The site studied here, on a bacterial regulator of ribonuclease activity B domain-containing protein, posed a problem of mixed chemistry. Aromatic and aliphatic side chains lay among acidic ones, so a nanobody had to cover nonpolar surface without stranding charged groups away from water. All structures and binding effects below are model predictions, and experiments might show otherwise.

Target sequence: MTSTSTFISDQQHKENLELQLSMSPQTLEQLYEYGVSSSQSLKLEYFYYTNEQNKALSLSEPLVSLGYTSEFRQLEDAPGIYLITGWSTPVQATSDKINEWTAYMCSLGFKHDCEFDGWGTNPEQ

Starting nanobody: EVQLVESGGGLVQAGESLRLSCAASGSVNLNGPAGWYRQPPGKQREGVAAIVGEDYTFYAESVKGRFAISKANAKNTVYLQMNSLRPEDTAVYYCKVIIRGRDYWGQGTQVTVSS

Predicted structure:
């Protein structure tokens, strides 16, 4: 057993999922204030962290299979920690669709021991 | 917008302890790397400690065994426990967190260690 190699515990995943689901609708409300309509679909920029390069590679495979872009890099001030980021295919800008996607992304990351850190977008795609 | 509020600095004598705190405001979490940097008088800012996830910690060699970084997720707060302080630990200490790939810095808190 190598507890130092595991990045996300089951409890950490559950806590993060609750938090991300509470945050995604707030981000969407801000997008509406900037003129995004609920009939639009937007590519979403996602972010993950993990503690091994092989885990970042492992997560990248299903992301690319979904048609997402995916790249990762080691963080400058935390050697051995990787940021994984890229852009989804378009997701409809409604609370239900964004939360569904958020939950999916959290669960996908957890399967690969990568922690989802939310999303952003460019409203002028 | 994310704001970081640092506290716990001050003037202490060599050998004493201080605990720095860095609380993140707003509806955010500290999933990404979080850490402490310091700028000694007349020197460049240098990394002190970092924590990622639950228990991935990194320390500058000069502070290993004396400083301990930790995180309280329920409070969105990162701590630096500084034990056995020495005059050379005198610096402005800055909290840094990464949220969605972006760096956020605190304003800094002064730590002064007299002999």

Residues were numbered sequentially along each chain, without an antibody numbering scheme. Each design was made from the working design, the best up to that point, and compared with it.

I98L altered a CDR3 residue that rested on target Tyr49. The edited binder was predicted to bind as readily as before and was not kept. Leucine reached target Tyr49 and Leu75, while binder Arg100 lost a backbone hydrogen bond to target Asp117, so gain and loss may have cancelled.

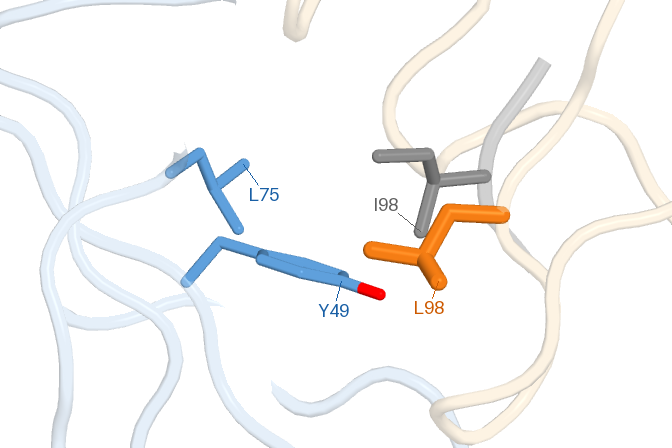
I98L beside target Tyr49 and Leu75, with the old side chain gray, the new one orange and target residues blue. In every panel, a dashed line is a polar contact in that particular model; only those that persist from model to model count as bonds in the text.

G101W replaced a CDR3 glycine whose backbone hydrogen-bonded to target Tyr49. Predicted binding worsened. No reliable pose emerged, although a large indole could plausibly crowd a spot where the backbone had approached the target strand.

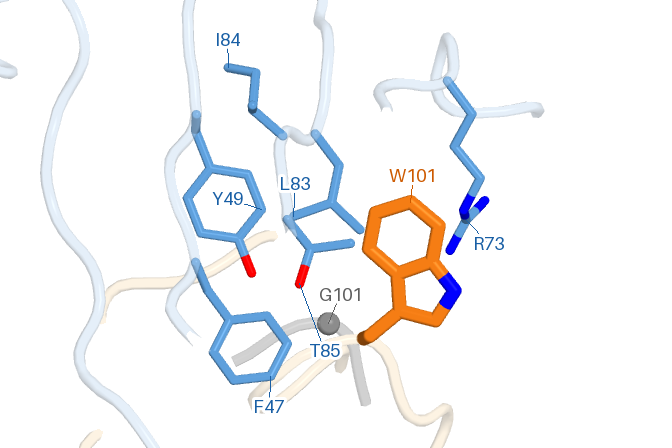
G101W with target Phe47, Tyr49, Arg73 and Leu83.

G101L put a smaller, aliphatic side chain at the same backbone contact. The modelled complex weakened greatly, again without a dependable pose. Aromatic bulk alone therefore seemed an insufficient explanation; the loop may have needed glycine's small size or conformational freedom.

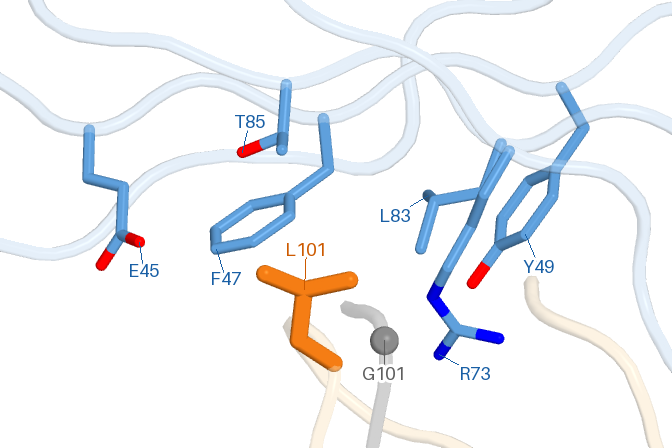
G101L with target Phe47, Tyr49, Arg73 and Leu83.

G53R changed a CDR2 glycine that had no lasting target contact. This sequence was predicted to bind more tightly and became the working design. Arginine formed a salt bridge with target Glu115, hydrogen-bonded to the backbone of target Phe7 and packed against both. Joining a strand and a loop of the target apparently outweighed the contacts lost at binder Asn31 and Arg100.

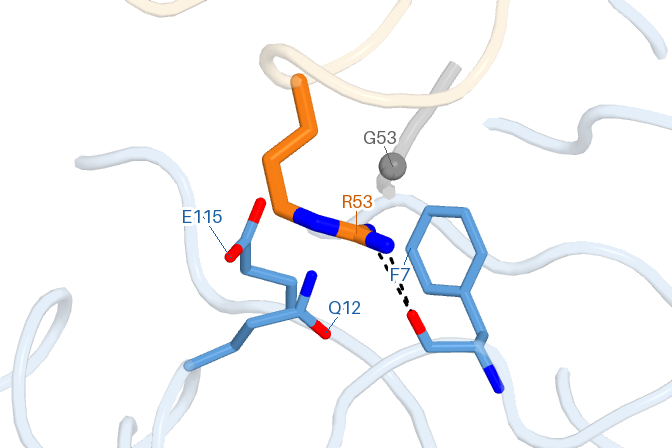
G53R with target Phe7, Gln12 and Glu115.

S27V+G32S edited CDR1, where Ser27 grazed target Gln30 and Gly32 grazed target Asp117. Predicted recognition was poorer than in the working design. Ser32 gained a hydrogen bond to target Asp117, but Val27 found no steady partner and binder Arg53 stopped packing on target Glu115. Either edit could have been responsible.

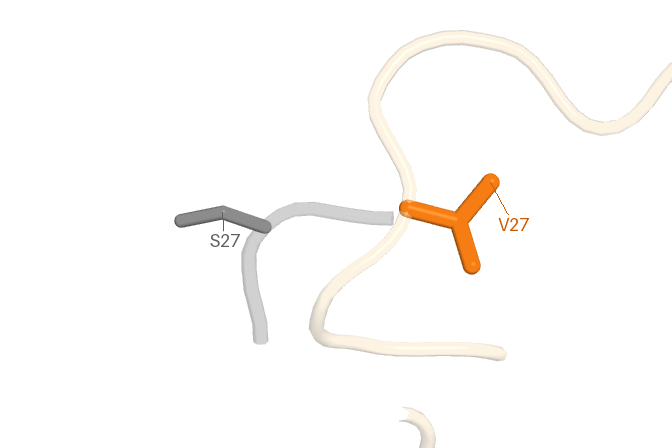
S27V, with the old binder laid onto the new pose and no target residue near enough to draw.

N29T+R100N combined edits to CDR1 Asn29, which brushed target Met23, and CDR3 Arg100, which lay against target Phe47. The result was a weaker predicted hit. Thr29 packed on target Met23 and Asn100 on target Phe47, while binder Arg53 lost its packing on target Glu115. A short amide may have suited the aromatic surface poorly, but the edits were not separated.

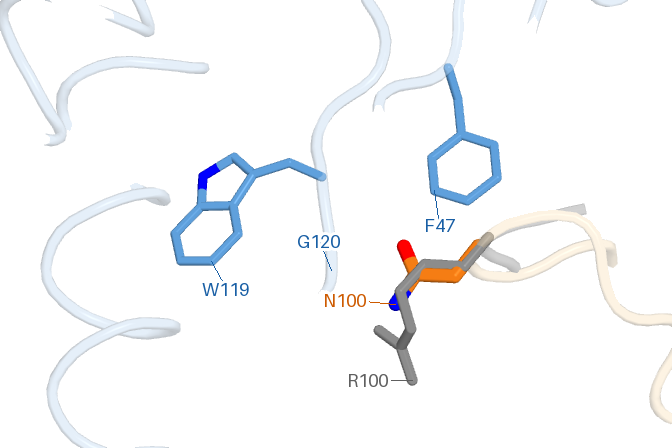
R100N with target Phe47, Trp119 and Gly120.

R53Q+G101M replaced the arginine paired with target Glu115 and the glycine now lightly touching target Phe47, Arg73 and Leu83. The binder was predicted to engage far less readily, and no trustworthy pose was obtained. Glutamine could not form a salt bridge, and methionine added bulk where other side chains had fared badly, so both may have contributed.

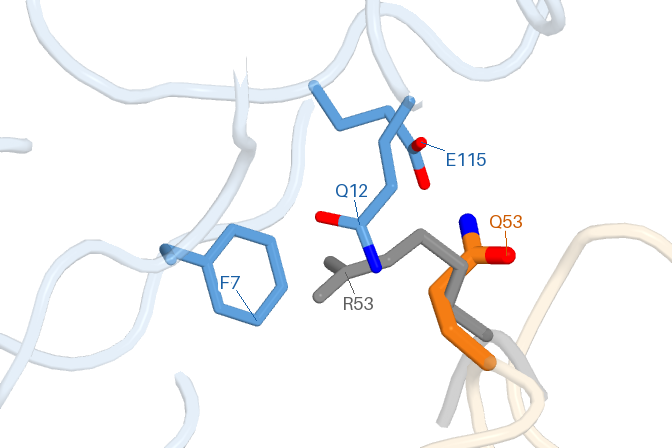
R53Q with target Phe7, Gln12 and Glu115, the variant laid onto the earlier design's pose.

R100I+G101Y changed adjacent CDR3 residues, the arginine on target Phe47 and the glycine skimming the same ring. Computed binding worsened sharply. Both new residues packed on target Phe47, and Tyr101 also on target Leu83, so the contacts did not explain the decline. It did match the earlier replacements of binder Gly101.

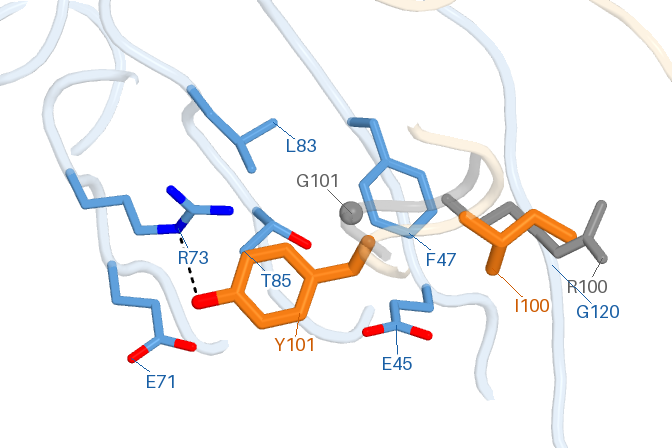
R100I+G101Y with target Phe47, Arg73, Leu83 and Gly120.

N29S shortened the CDR1 residue that brushed target Met23. The modelled complex held about as well as before, and the edit was set aside. Serine settled against Leu19 and Met23 on a target helix, perhaps too small a contact to matter.

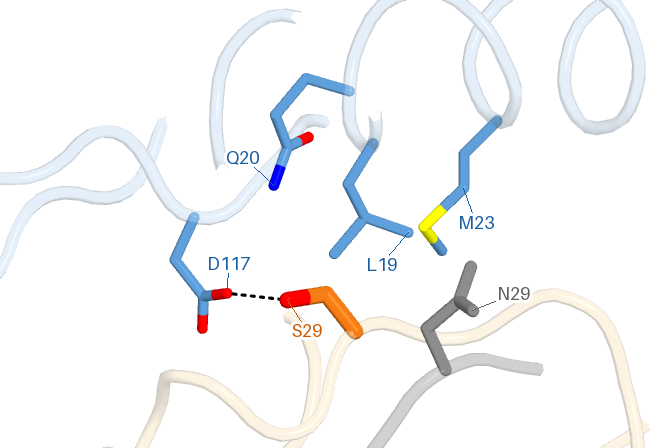
N29S with target Leu19, Gln20, Met23 and Asp117, the old binder laid onto the new pose.

E54D trimmed a CDR2 acid that had no stable target partner in the working design. Predicted tightness was essentially unchanged, and the edit was dropped. Aspartate also found no partner and preserved the charge, presumably leaving the interface much as it was.

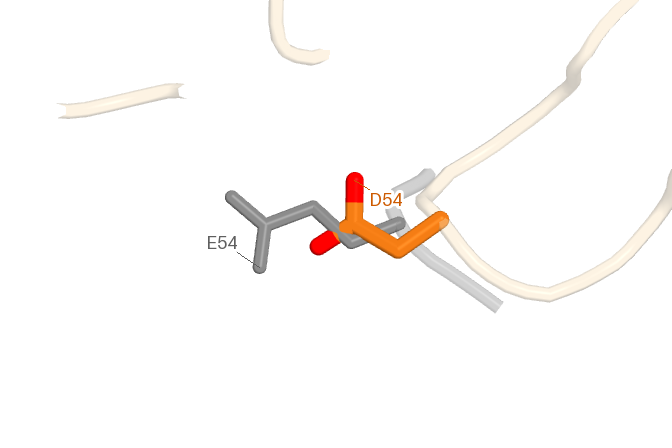
E54D, with no target residue close enough to draw.

R102Q neutralized a CDR3 arginine that lacked persistent target contact. Predicted recognition roughly equalled that of the working design, which was retained. Glutamine likewise stayed unengaged, suggesting that this charge mattered little. A new hydrogen bond from binder Tyr56 to the target Thr6 backbone brought no evident benefit.

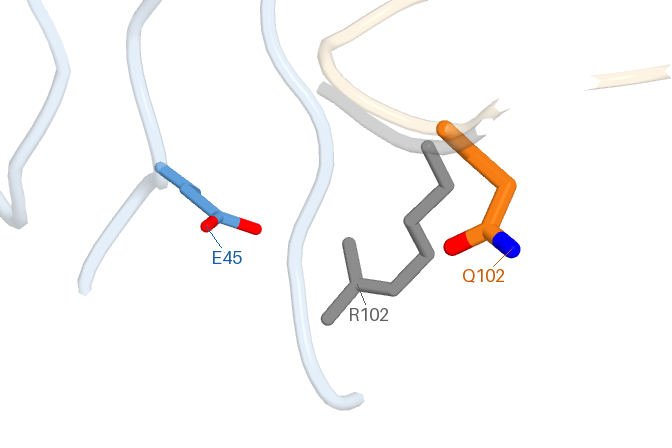
R102Q near target Glu45.

I98R introduced charge at a CDR3 position now only glancing off target Tyr49 and Leu75. It gave a comparable predicted hit and was not adopted. The arginine lay near the like charge of target Arg73 without apparent cost. Tolerance of both leucine and arginine suggested that this position bore little load.

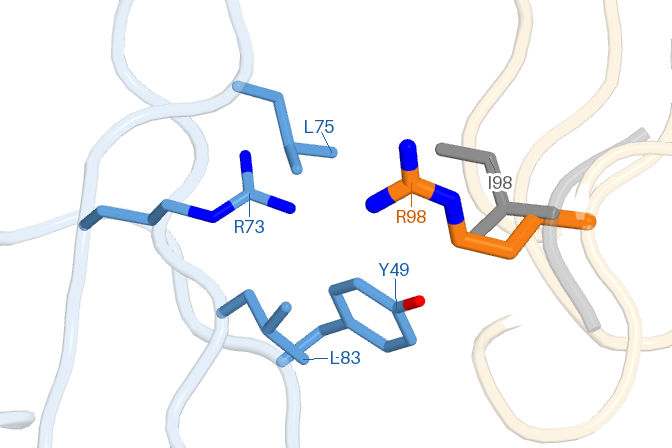
I98R with target Tyr49, Arg73, Leu75 and Leu83.

K96N replaced the CDR3 lysine that formed a salt bridge with target Asp77. The binder was predicted to bind less readily. Shorter and neutral, asparagine made no steady contact, and the lost charge pair with this target loop was the likely cause.

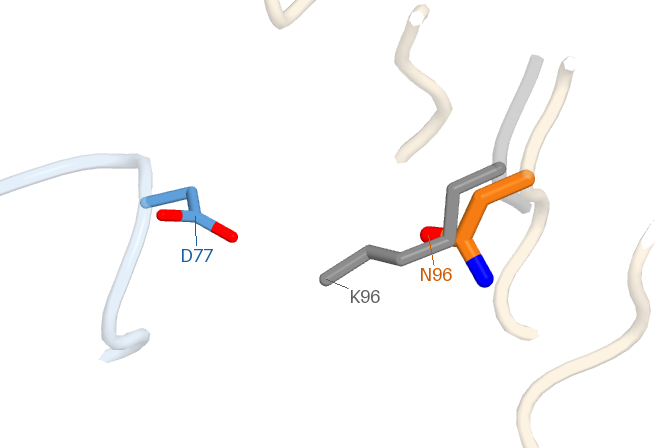
K96N with target Asp77.

I98L+R100L placed leucines where CDR3 had lightly touched target Tyr49 and Leu75 and packed on target Phe47. Predicted binding improved, and both edits entered the working design. Leu98 packed on target Tyr49, while Leu100 covered target Phe47, Gly118 and Trp119, a nonpolar patch suited to an uncharged side chain. The earlier neutral result for I98L pointed toward R100L, but it came from a different background and did not settle the credit.

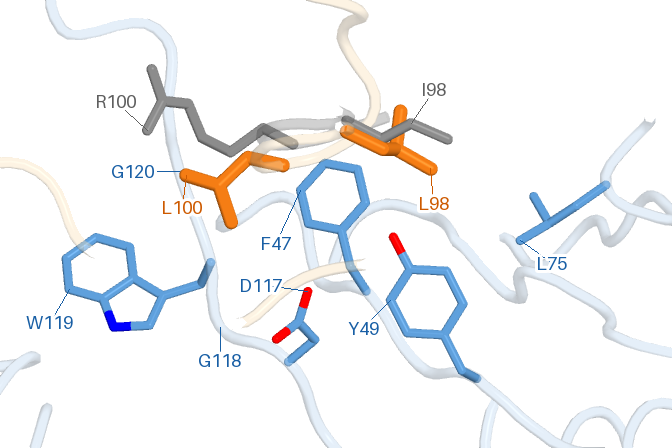
I98L+R100L with target Phe47, Tyr49, Leu75, Gly118 and Trp119.

P33F replaced a CDR1 proline lying against target Tyr49 and Leu75. The modelled complex strengthened, and the edit was carried forward. Phenylalanine packed on target Leu75, Asp77 and Ala78, and its backbone, which unlike proline's has an amide hydrogen, hydrogen-bonded to target Tyr49. Binder Ser27, Asn29 and Asn31 gained hydrogen bonds to target Gln26, Asp117 and Glu115, respectively. Better seating of CDR1 probably outweighed the packing lost at binder Ala50 and Leu98.

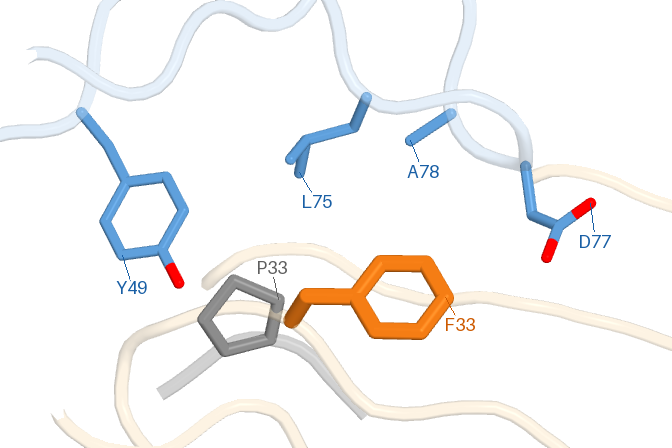
P33F with target Tyr49, Leu75, Asp77 and Ala78.

F58V+L100M altered the CDR2 ring covering target Ala78, Pro79 and Ile81, and the leucine on target Phe47, Gly118 and Trp119. This sequence was predicted to bind much more loosely. Met100 still packed on both target aromatics, but Val58 scarcely reached target Ala78 and Pro79, and binder Tyr56 lost its hydrogen bond to target Asn51. Reduced coverage of the target loop was a plausible cause, though neither edit was tested alone.

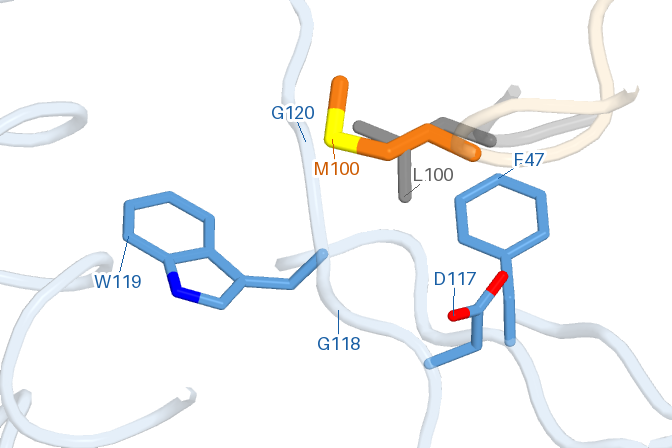
L100M with target Phe47, Gly118, Trp119 and Gly120.

G32E+L100F changed the CDR1 glycine that grazed target Tyr49 and Asp117, along with the leucine on the aromatic patch. Predicted recognition was far poorer. Phe100 kept leucine's partners, whereas Glu32 pressed against target Tyr49 and the like-charged Glu115 and Asp117. The hydrogen bonds of binder Asn29, Asn31 and Phe33 disappeared. Crowding and repulsion may have displaced CDR1, although a contribution from L100F could not be excluded.

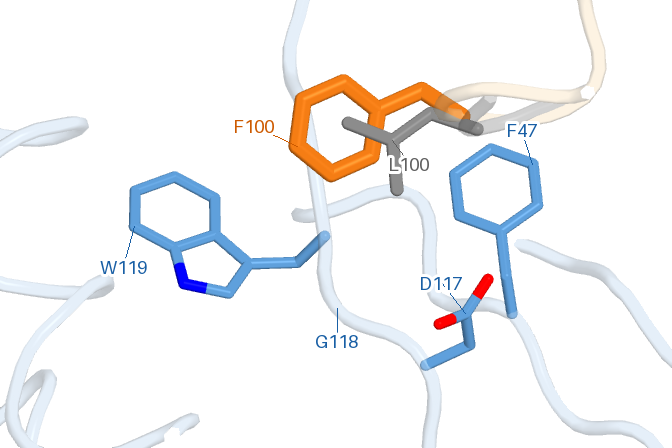
L100F with target Phe47, Asp117, Gly118 and Trp119.

The best design overall carried P33F+G53R+I98L+R100L. It was predicted to bind far better than the starting nanobody, with a confidently modelled interface.

Final nanobody: EVQLVESGGGLVQAGESLRLSCAASGSVNLNGFAGWYRQPPGKQREGVAAIVREDYTFYAESVKGRFAISKANAKNTVYLQMNSLRPEDTAVYYCKVLILGRDYWGQGTQVTVSS

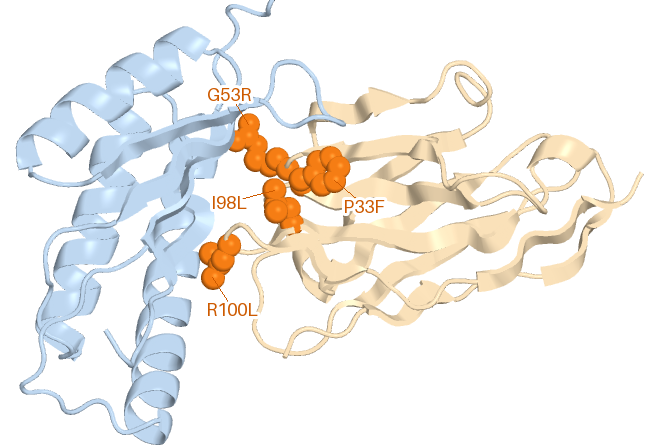
The final complex, with the target pale blue, the binder pale orange and side chains differing from the start as orange spheres.

The predictions favored positive charges matched to specific target acids: binder Arg53 with Glu115, and binder Lys96 with Asp77, which framework Tyr37 also hydrogen-bonded. They favored aromatic rings at binder positions 33 and 58 over the target loop spanning Leu75 to Ile81, and leucine at position 100 on target Phe47 and Trp119, although the evidence for 58 and 100 came from paired edits. Binder Tyr56 covered target Phe7, Asn51 and Ile81, while small polar residues at binder positions 27, 29 and 31 supplied hydrogen bonds. Binder positions 54, 98 and 102 tolerated the edits tried. The predictions argued against replacing binder Gly101 or removing the charge of Lys96 and, less conclusively, against shrinking Phe58 or adding a side chain at Gly32, especially an acid beside target Glu115 and Asp117.